The starting design is a helical minibinder of 63 residues, modelled against a Tox-REase-9 domain-containing protein from Bacillota.

Starting design: QSRAANERKIEAIIRQFPGDWSPIAFFLARNREIPPALIREVLRKNGLSERVFRAVLKLRGRQ

Target: MSVYAKGGSKSGSKGGRPSGRTFKSQYDIPTNDKGYTKSSLELGKKVHKEYMVDIDNGFTKRKEYVLPSGKRVDFIDFESKTVYELKPHNPNQINKGTKQLAGYLQEIETVFGEGWSTVLDTY

This is the structural model for those sequences.
């Protein structure tokens, strides 16, 4: 039942630059001729809905956690001190997700203390 | 640390995150010097459920 493939994308407190971690969606993910995901609003809604649903426990591991600023992270794990973002696998979206995670990490470590990690999952 | 100081620390954490149980449990777990019995007692006095205390224990086991 793994909803994602582990890779070398996870890094410690230095930031959340991805290195190829993939979330394996139950939906058909269309790609272009370069192998990049052809994203859409409807596909994104479906994939985000399924993301981490079997790991979410509503307490120490939570989907769509709202930070004090009002920003919403896709998933936070207080047990491993890890915050996750889910993006389509294409260069523009990966760059956007990396920047979002960097911002989340700054706020999270200001509020919850250092030692957090980021993960960018792509579909 | 005195009991009164620990009680104030627990209550400060509770008030910092009103209505959001995850960070309350997270910060209480990080305060390993505070006895679990005192955490449980102060959580109850502040109307917080046993689920929050169980989360503190779970997070302590991971830290």
């Amino acid at each position: 039942m793994s909803v994602y493939a582990k890779g070398g994308s996870k890094s410690g407190s230095k930031g959340g630059r991805p290195s190829g971690r993939t979330f394996k969606s139950q939906y058909d993910i269309p790609t272009n001729d370069k192998g990049y995901t052809k994203s859409s609003l409807e596909l994104g809604k479906k994939v985000h809905k399924e993301y981490m649903v079997d790991i979410d426990n509503g307490f120490t591991k939570r989907k769509e956690y709202v930070l004090p600023s009002g920003k919403r992270v896709d998933f936070i794990d207080f047990e491993s001190k890890t915050v996750y973002e889910l993006k389509p696998h294409n260069p523009n979206q990966i760059n956007k997700g990396t920047k979002q995670l960097a911002g989340y990490l700054q706020e999270i470590e200001t509020v919850f203390g250092e030692g957090w990690s980021t993960v960018l999952d792509t579909y | 640390q005195s009991r009164a100081a620990n009680e104030r620390k627990i209550e400060a954490i509770i008030r910092q995150f009103p209505g959001d149980w995850s960070p309350i449990a997270f910060f209480l777990a990080r305060n390993r010097e505070i006895p679990p019995a005192l955490i449980r007692e102060v959580l109850r006095k502040n109307g917080l459920s046993e689920r929050v205390f169980r989360a503190v224990l779970k997070l302590r086991g991971r830290q």

The binder meets the target mainly through its second and fourth helices. On helix 2, Trp21 rests on target Phe59, Ser22 forms hydrogen bonds nearby, and Pro23, Phe26 and Phe27 gather around target Phe112. On helix 4, Arg51 also lies against target Phe59, while Lys58 and Leu59 meet target Glu79. In the loop before helix 2, Phe17 touches target Val111, and Asp20 forms a salt bridge with target Arg62 and a hydrogen bond with target Tyr65. The binder has an Arg62 of its own, which pairs with target Glu79. All structures and outcomes here come from computation, and none has been measured in an experiment.

The first trial, Leu59Ala, gives a far poorer predicted binder than the start. On helix 4, the leucine lies against target Thr60, Phe78 and Glu79, and with alanine the binder can no longer be placed reliably. The methyl group is probably too small to support the helix against these loop residues.

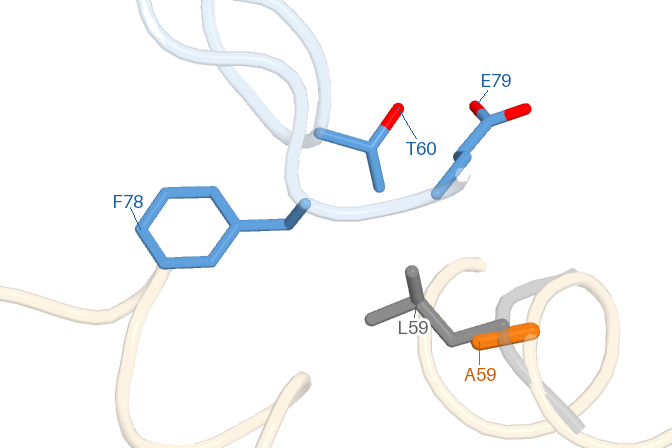
Leu59Ala is laid onto the earlier design's pose, with the old side chain in gray, the new one in orange, and target Thr60, Phe78 and Glu79 in blue. Each close-up shows one of several predicted models, with close polar atoms joined by dashes; a bond that most other predictions lack is treated as absent in the text.

Trp21Glu, in trial 2, is computed to be favorable. Both the tryptophan and the glutamate rest on target Phe59, so this helix 2 contact does not require a large ring. The contacts alone do not explain the gain. This variant becomes the best design so far.

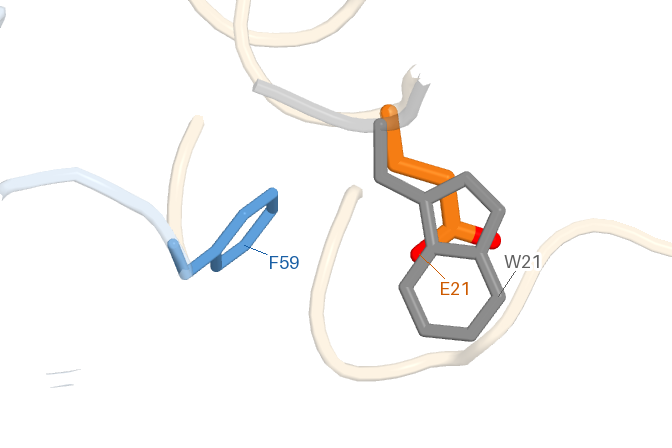
Trp21Glu is shown beside target Phe59.

Trial 3 makes Pro23Ala, and predicted binding is about the same. Alanine touches target Phe112 as proline does. Binder Phe17 loses its contact with that residue, while binder Arg30 leaves the like charge of target Lys81 and gains a hydrogen bond to the Phe112 backbone. These shifts may offset one another, and proline stays.

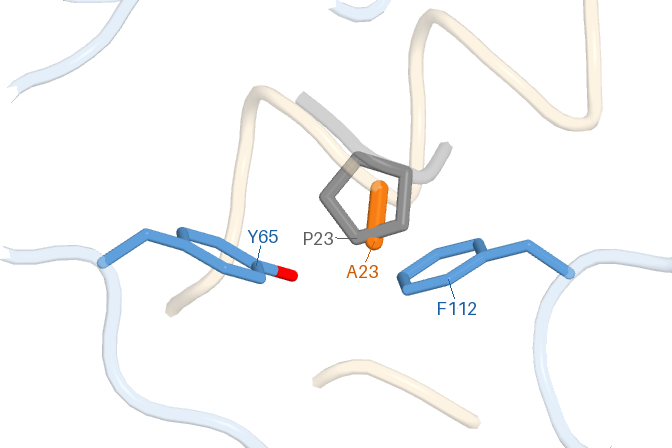
Pro23Ala is shown with target Tyr65 and Phe112.

With Ser22Val+Arg51Phe, trial 4 yields a much poorer predicted binder. Before the change, Ser22 hydrogen-bonds to target Arg62 and the backbone of target Phe59, and touches Phe59 and Phe78, while binder Arg51 also leans on Phe59. The variant has no dependable modelled position. Valine may crowd the site, or the arginine may be missed, but this trial cannot separate the two.

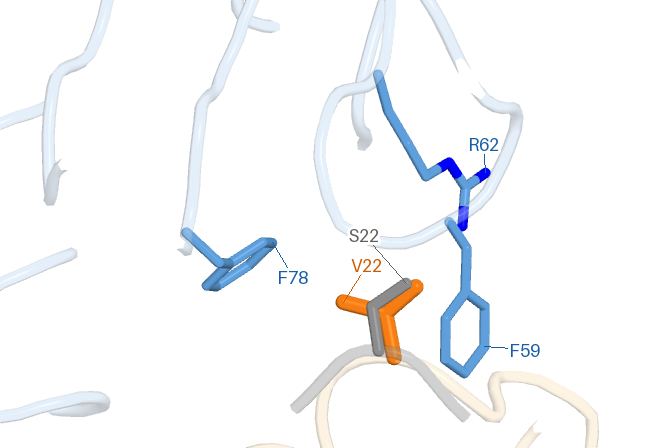
Ser22Val is shown among target Phe59, Arg62 and Phe78.

Trial 5 combines Ser22Gly+Arg62Leu, and the result is a better predicted binder. Glycine gives up the serine's hydrogen bonds and only grazes target Phe59 and Thr60. Near the binder's C-terminus, leucine takes over the arginine's contact with target Glu79. Binder Pro23 now reaches target Tyr65 and Phe78, while binder Phe17 and Val52 lose touch with target Val111 and Phe59, respectively. Neither replacement can be credited from this trial alone, and both join Glu21 in the best design so far.

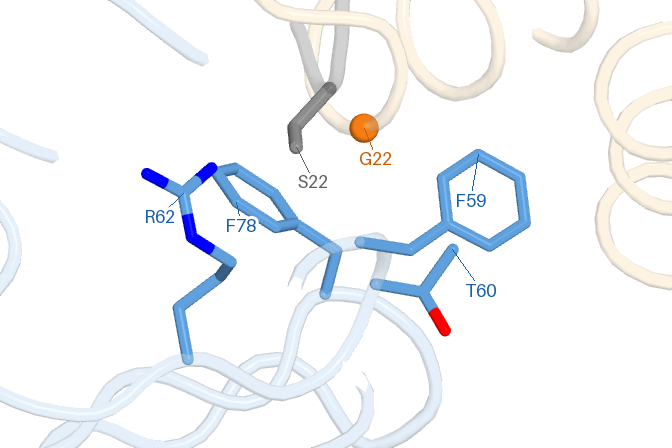
Ser22Gly is shown with target Phe59, Thr60, Arg62 and Phe78.

The reversal Gly22Ser, in trial 6, is computed to be neutral. The serine's hydrogen bonds return, as does the contact of binder Val52 with target Phe59, and binder Pro23 withdraws from target Tyr65 and Phe78. Since serine and glycine fare alike, the previous gain most likely comes from Arg62Leu, although its contact with target Glu79 does not show why. Glycine is retained.

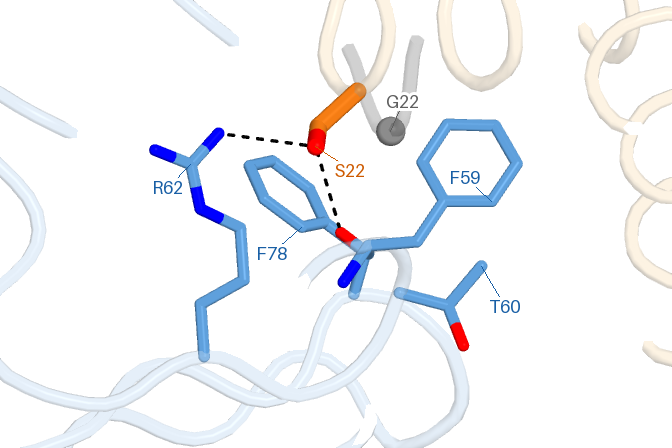
Gly22Ser is shown with target Phe59, Thr60, Arg62 and Phe78.

In trial 7, Arg51Asn is computed to be strongly unfavorable. Arginine lies along target Phe59, which the shorter asparagine scarcely reaches. Binder Glu21 also loses that ring, and binder Pro23 loses target Tyr65. A long, positively charged side chain can interact well with an aromatic face, and the loss of length, charge or both may loosen this side of the interface.

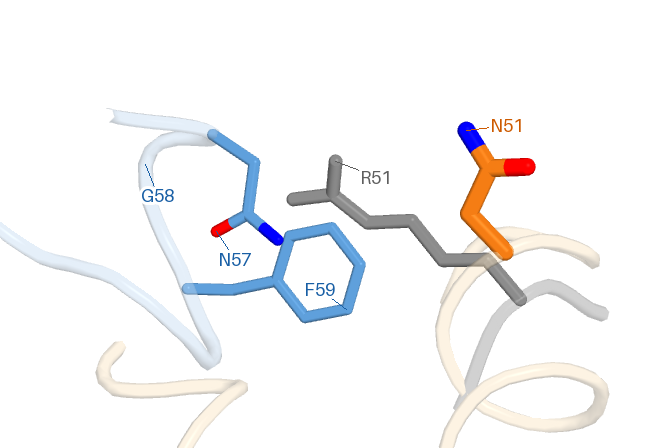
Arg51Asn is shown near target Asn57, Gly58 and Phe59.

Phe27Met makes the design of trial 8 a far better predicted binder. Methionine keeps the contact with target Phe112, and binder Phe17 regains its place against target Val111. The flexible, nonpolar chain may fit this target helix more easily than a rigid ring, leaving the neighboring binder loop room to settle. Met27 is carried forward with Glu21, Gly22 and Leu62.

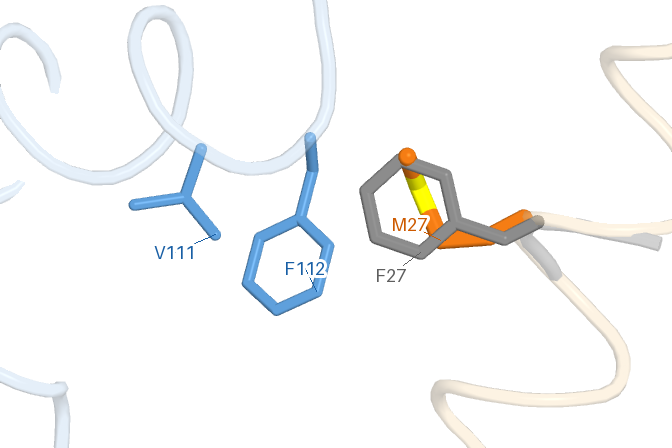
Phe27Met is shown against target Val111 and Phe112.

Trial 9 introduces Gln16Glu, which is computed to be highly unfavorable. The glutamine, on helix 1, makes only glancing contact with target Val111, yet the variant cannot be positioned on the target with confidence. A negative charge may be costly beside this nonpolar patch or may disturb the binder itself, but so slight a contact leaves the cause unclear.

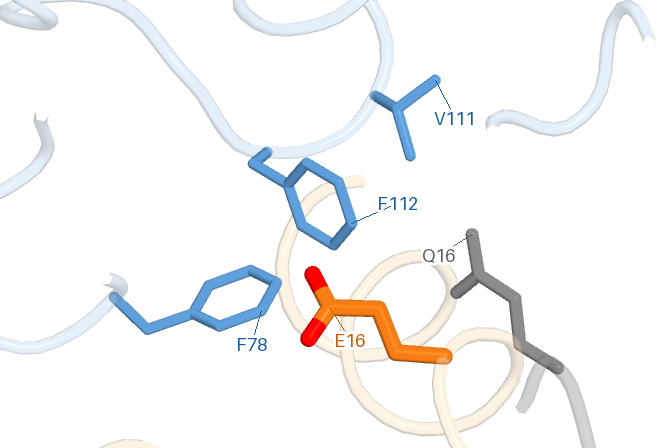
Gln16Glu is laid onto the earlier design's pose, with target Phe78, Val111 and Phe112.

Phe26Leu, the replacement in trial 10, produces a poorer predicted binder. From helix 2, the phenylalanine nestles among target Phe78, Lys81, Phe112 and Trp116, whereas leucine merely brushes them. Binder Asp20 gains packing against target Tyr65, but binder Arg30 loses the hydrogen bond it makes to the target Phe112 backbone in the best design so far. Nonpolar character alone seems insufficient in this largely aromatic pocket.

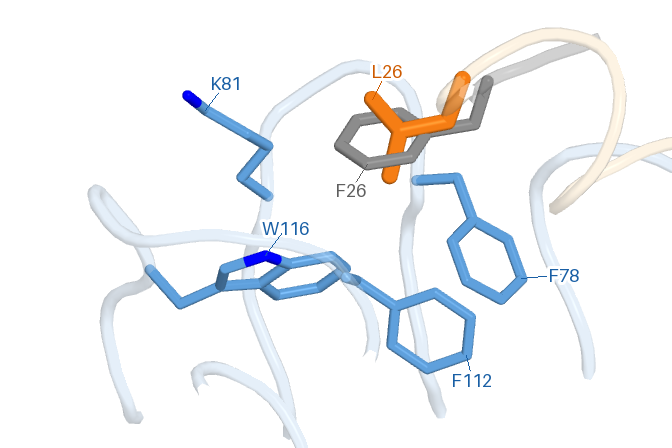
Phe26Leu is shown among target Phe78, Lys81, Phe112 and Trp116.

Trial 11 tests Met27Tyr and gives a much poorer predicted binder. Tyrosine trades the methionine's packing against target Phe112 for a hydrogen bond to the backbone of target Val111. Binder Phe17 loses Val111, and binder Arg30 loses its bond to the Phe112 backbone. Like the earlier comparison with phenylalanine, this suggests that a ring here interferes with its neighbors, at a cost the new hydrogen bond does not repay.

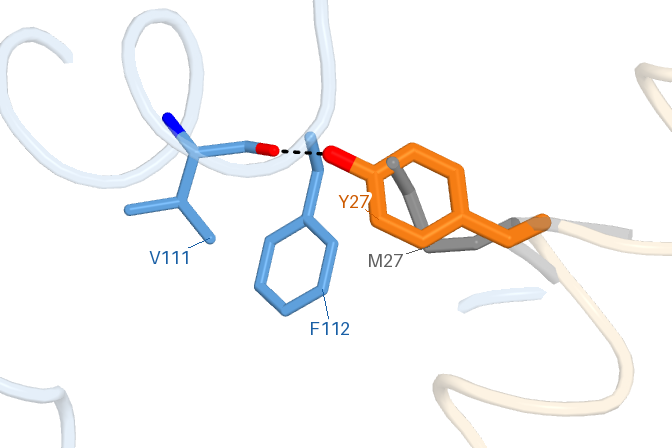
Met27Tyr is shown against target Val111 and Phe112.

The charge reversal Arg51Glu, in trial 12, is computed to be very unfavorable. Without the arginine that lies on target Phe59, no reliable arrangement of the complex emerges. Glutamate is both shorter and negative, so the result fits the idea that this position needs reach and positive charge.

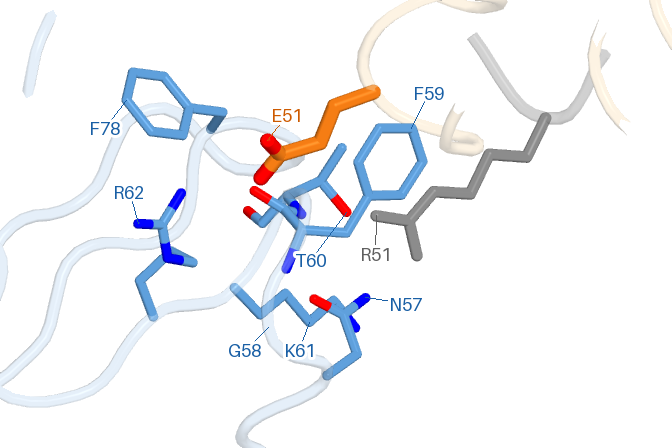
Arg51Glu is laid onto the earlier design's pose, with target residues including Phe59, Lys61, Arg62 and Phe78.

In trial 13, Phe26His leaves predicted binding essentially unchanged. Histidine keeps the contacts with target Phe78, Lys81, Phe112 and Trp116 and adds a hydrogen bond to the Phe112 backbone, while binder Ala25 comes against target Phe59. Set beside the leucine result, this suggests that a flat ring matters more here than hydrophobicity. Phenylalanine stays.

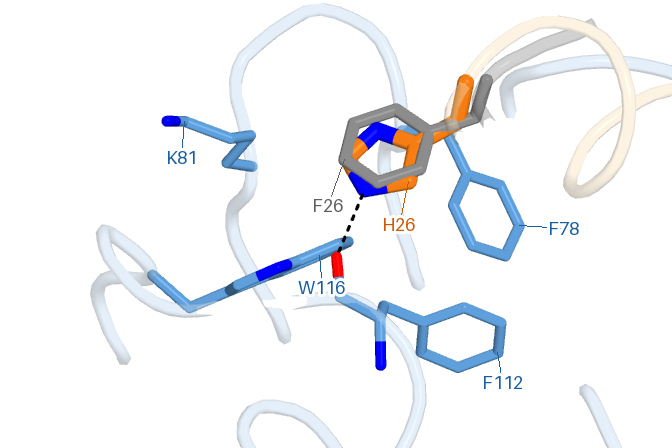
Phe26His is shown among target Phe78, Lys81, Phe112 and Trp116.

Trial 14 pairs Glu21Arg+Phe26Leu, and the variant is a far poorer predicted binder. Arginine touches target Phe59 as glutamate does, but leucine retains only target Phe112 from the pocket. Binder Asp20 again gains packing against target Tyr65. Because Phe26Leu alone costs less in the same design, Glu21Arg appears to add to the damage, perhaps through its opposite charge.

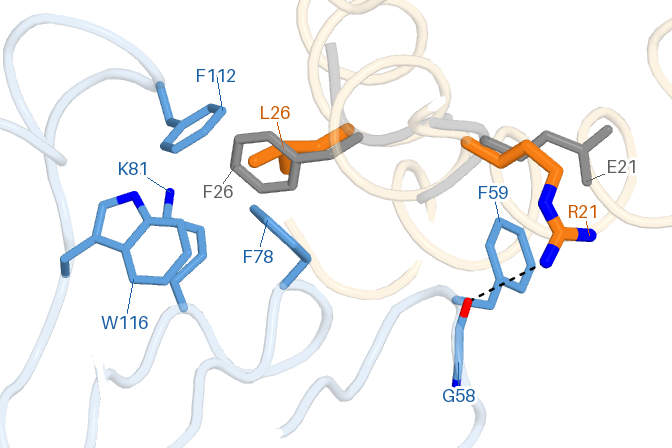
Glu21Arg+Phe26Leu is shown with target Phe59, Phe78, Lys81, Phe112 and Trp116.

Arg30Lys+Arg51Lys, in trial 15, is computed to make little difference. On helix 2, Lys30 preserves the hydrogen bond to the target Phe112 backbone, though not the arginine's packing there. On helix 4, Lys51 still lies on target Phe59. Another long, positive side chain thus appears able to serve at position 51. Both arginines are kept.

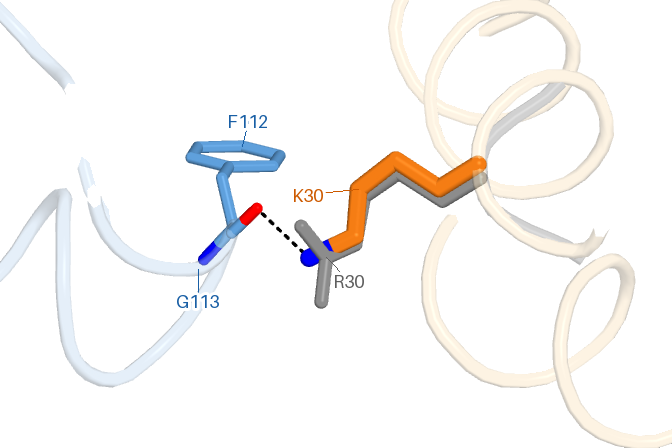
Arg30Lys is shown beside target Phe112 and Gly113.

At the same positions, trial 16 makes Arg30Phe+Arg51Met, which is computed to be strongly unfavorable. Phe30 rests on target Gly113, giving up the hydrogen bond and packing with target Phe112. Met51 maintains contact with target Phe59 but carries no charge. The loss is consistent with a need for positive charge at position 51, although the ring at position 30 could also be responsible.

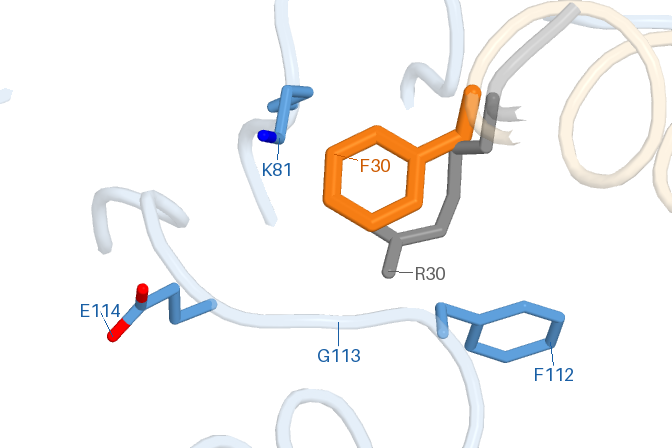
Arg30Phe is shown with target Lys81, Phe112, Gly113 and Glu114.

With Phe26Tyr+Ala55Gly, trial 17 gives a comparable predicted binder. Tyrosine fills the same pocket as phenylalanine and adds hydrogen bonds to target Trp116 and the target Phe112 backbone. On helix 4, glycine loses most of the alanine's contact with target Phe59, while binder Ala25 gains one. The replacements may each be neutral or may cancel, and neither is adopted.

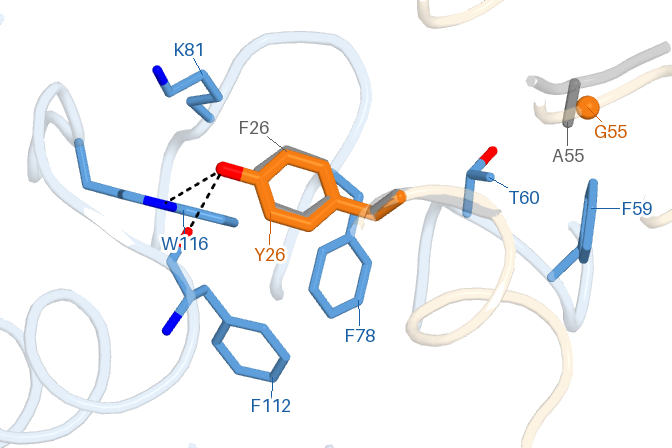
Phe26Tyr+Ala55Gly is shown with target Phe59, Thr60, Phe78, Lys81, Phe112 and Trp116.

In trial 18, Arg30Met is computed to be neutral. Methionine loses the arginine's hydrogen bond and packing with target Phe112 and only skims target Lys81. Those contacts therefore seem dispensable, and their loss alone is unlikely to explain the earlier setbacks. Arginine remains.

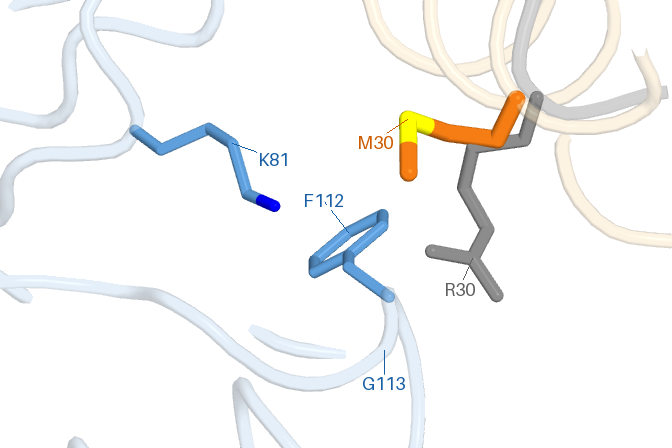
Arg30Met is shown near target Lys81, Phe112 and Gly113.

Leu59Trp, in trial 19, yields neither a better nor a poorer predicted binder. In the best design so far, the leucine touches just target Glu79, whereas tryptophan also covers target Thr60 and Phe78. Binder Ala25 gains contact with target Phe59, but binder Lys58 loses its salt bridge to Glu79. The wider packing may balance the lost charge pair, and leucine is kept.

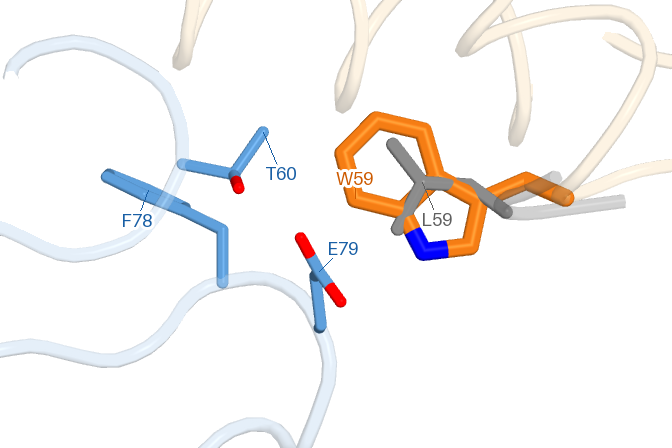
Leu59Trp is shown against target Thr60, Phe78 and Glu79.

The best design overall is that of trial 8, carrying Trp21Glu+Ser22Gly+Phe27Met+Arg62Leu. It is a far better predicted binder than the start, and its interface is modelled with confidence.

Final design: QSRAANERKIEAIIRQFPGDEGPIAFMLARNREIPPALIREVLRKNGLSERVFRAVLKLRGLQ

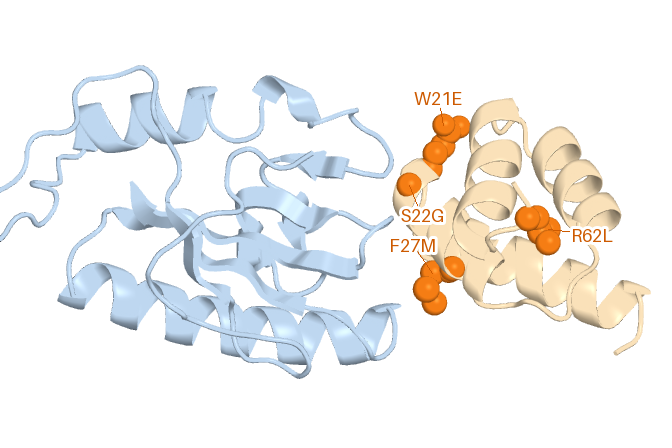
The whole final complex is shown with the target in pale blue, the binder in pale orange, and the side chains that differ from the start as orange spheres.

Against this target, the predictions favor a binder that covers the aromatic residues with side chains of the appropriate shape. On helix 2, position 26 does best with a flat ring among target Phe78, Lys81, Phe112 and Trp116: phenylalanine or histidine serves, as does tyrosine in the one pairing tried. Position 27 favors flexible methionine against target Phe112, with binder Phe17 beside it on target Val111. Around target Phe59, the preference is for a long, positive side chain at position 51 and for glutamate over tryptophan at position 21. Near target Glu79, it is for a sizeable nonpolar residue at position 59 and, by inference, leucine at binder position 62. Binder Asp20 and Lys58 supply salt bridges to target Arg62 and Glu79, though neither is varied here.

There is latitude for glycine or serine at binder position 22, proline or alanine at 23, and arginine, lysine or methionine at 30, and extra hydrogen bonds do not reliably improve predicted binding. The predictions argue against alanine at 59, asparagine or glutamate at 51, leucine at 26, an aromatic ring at 27, glutamate at 16 and probably arginine at 21.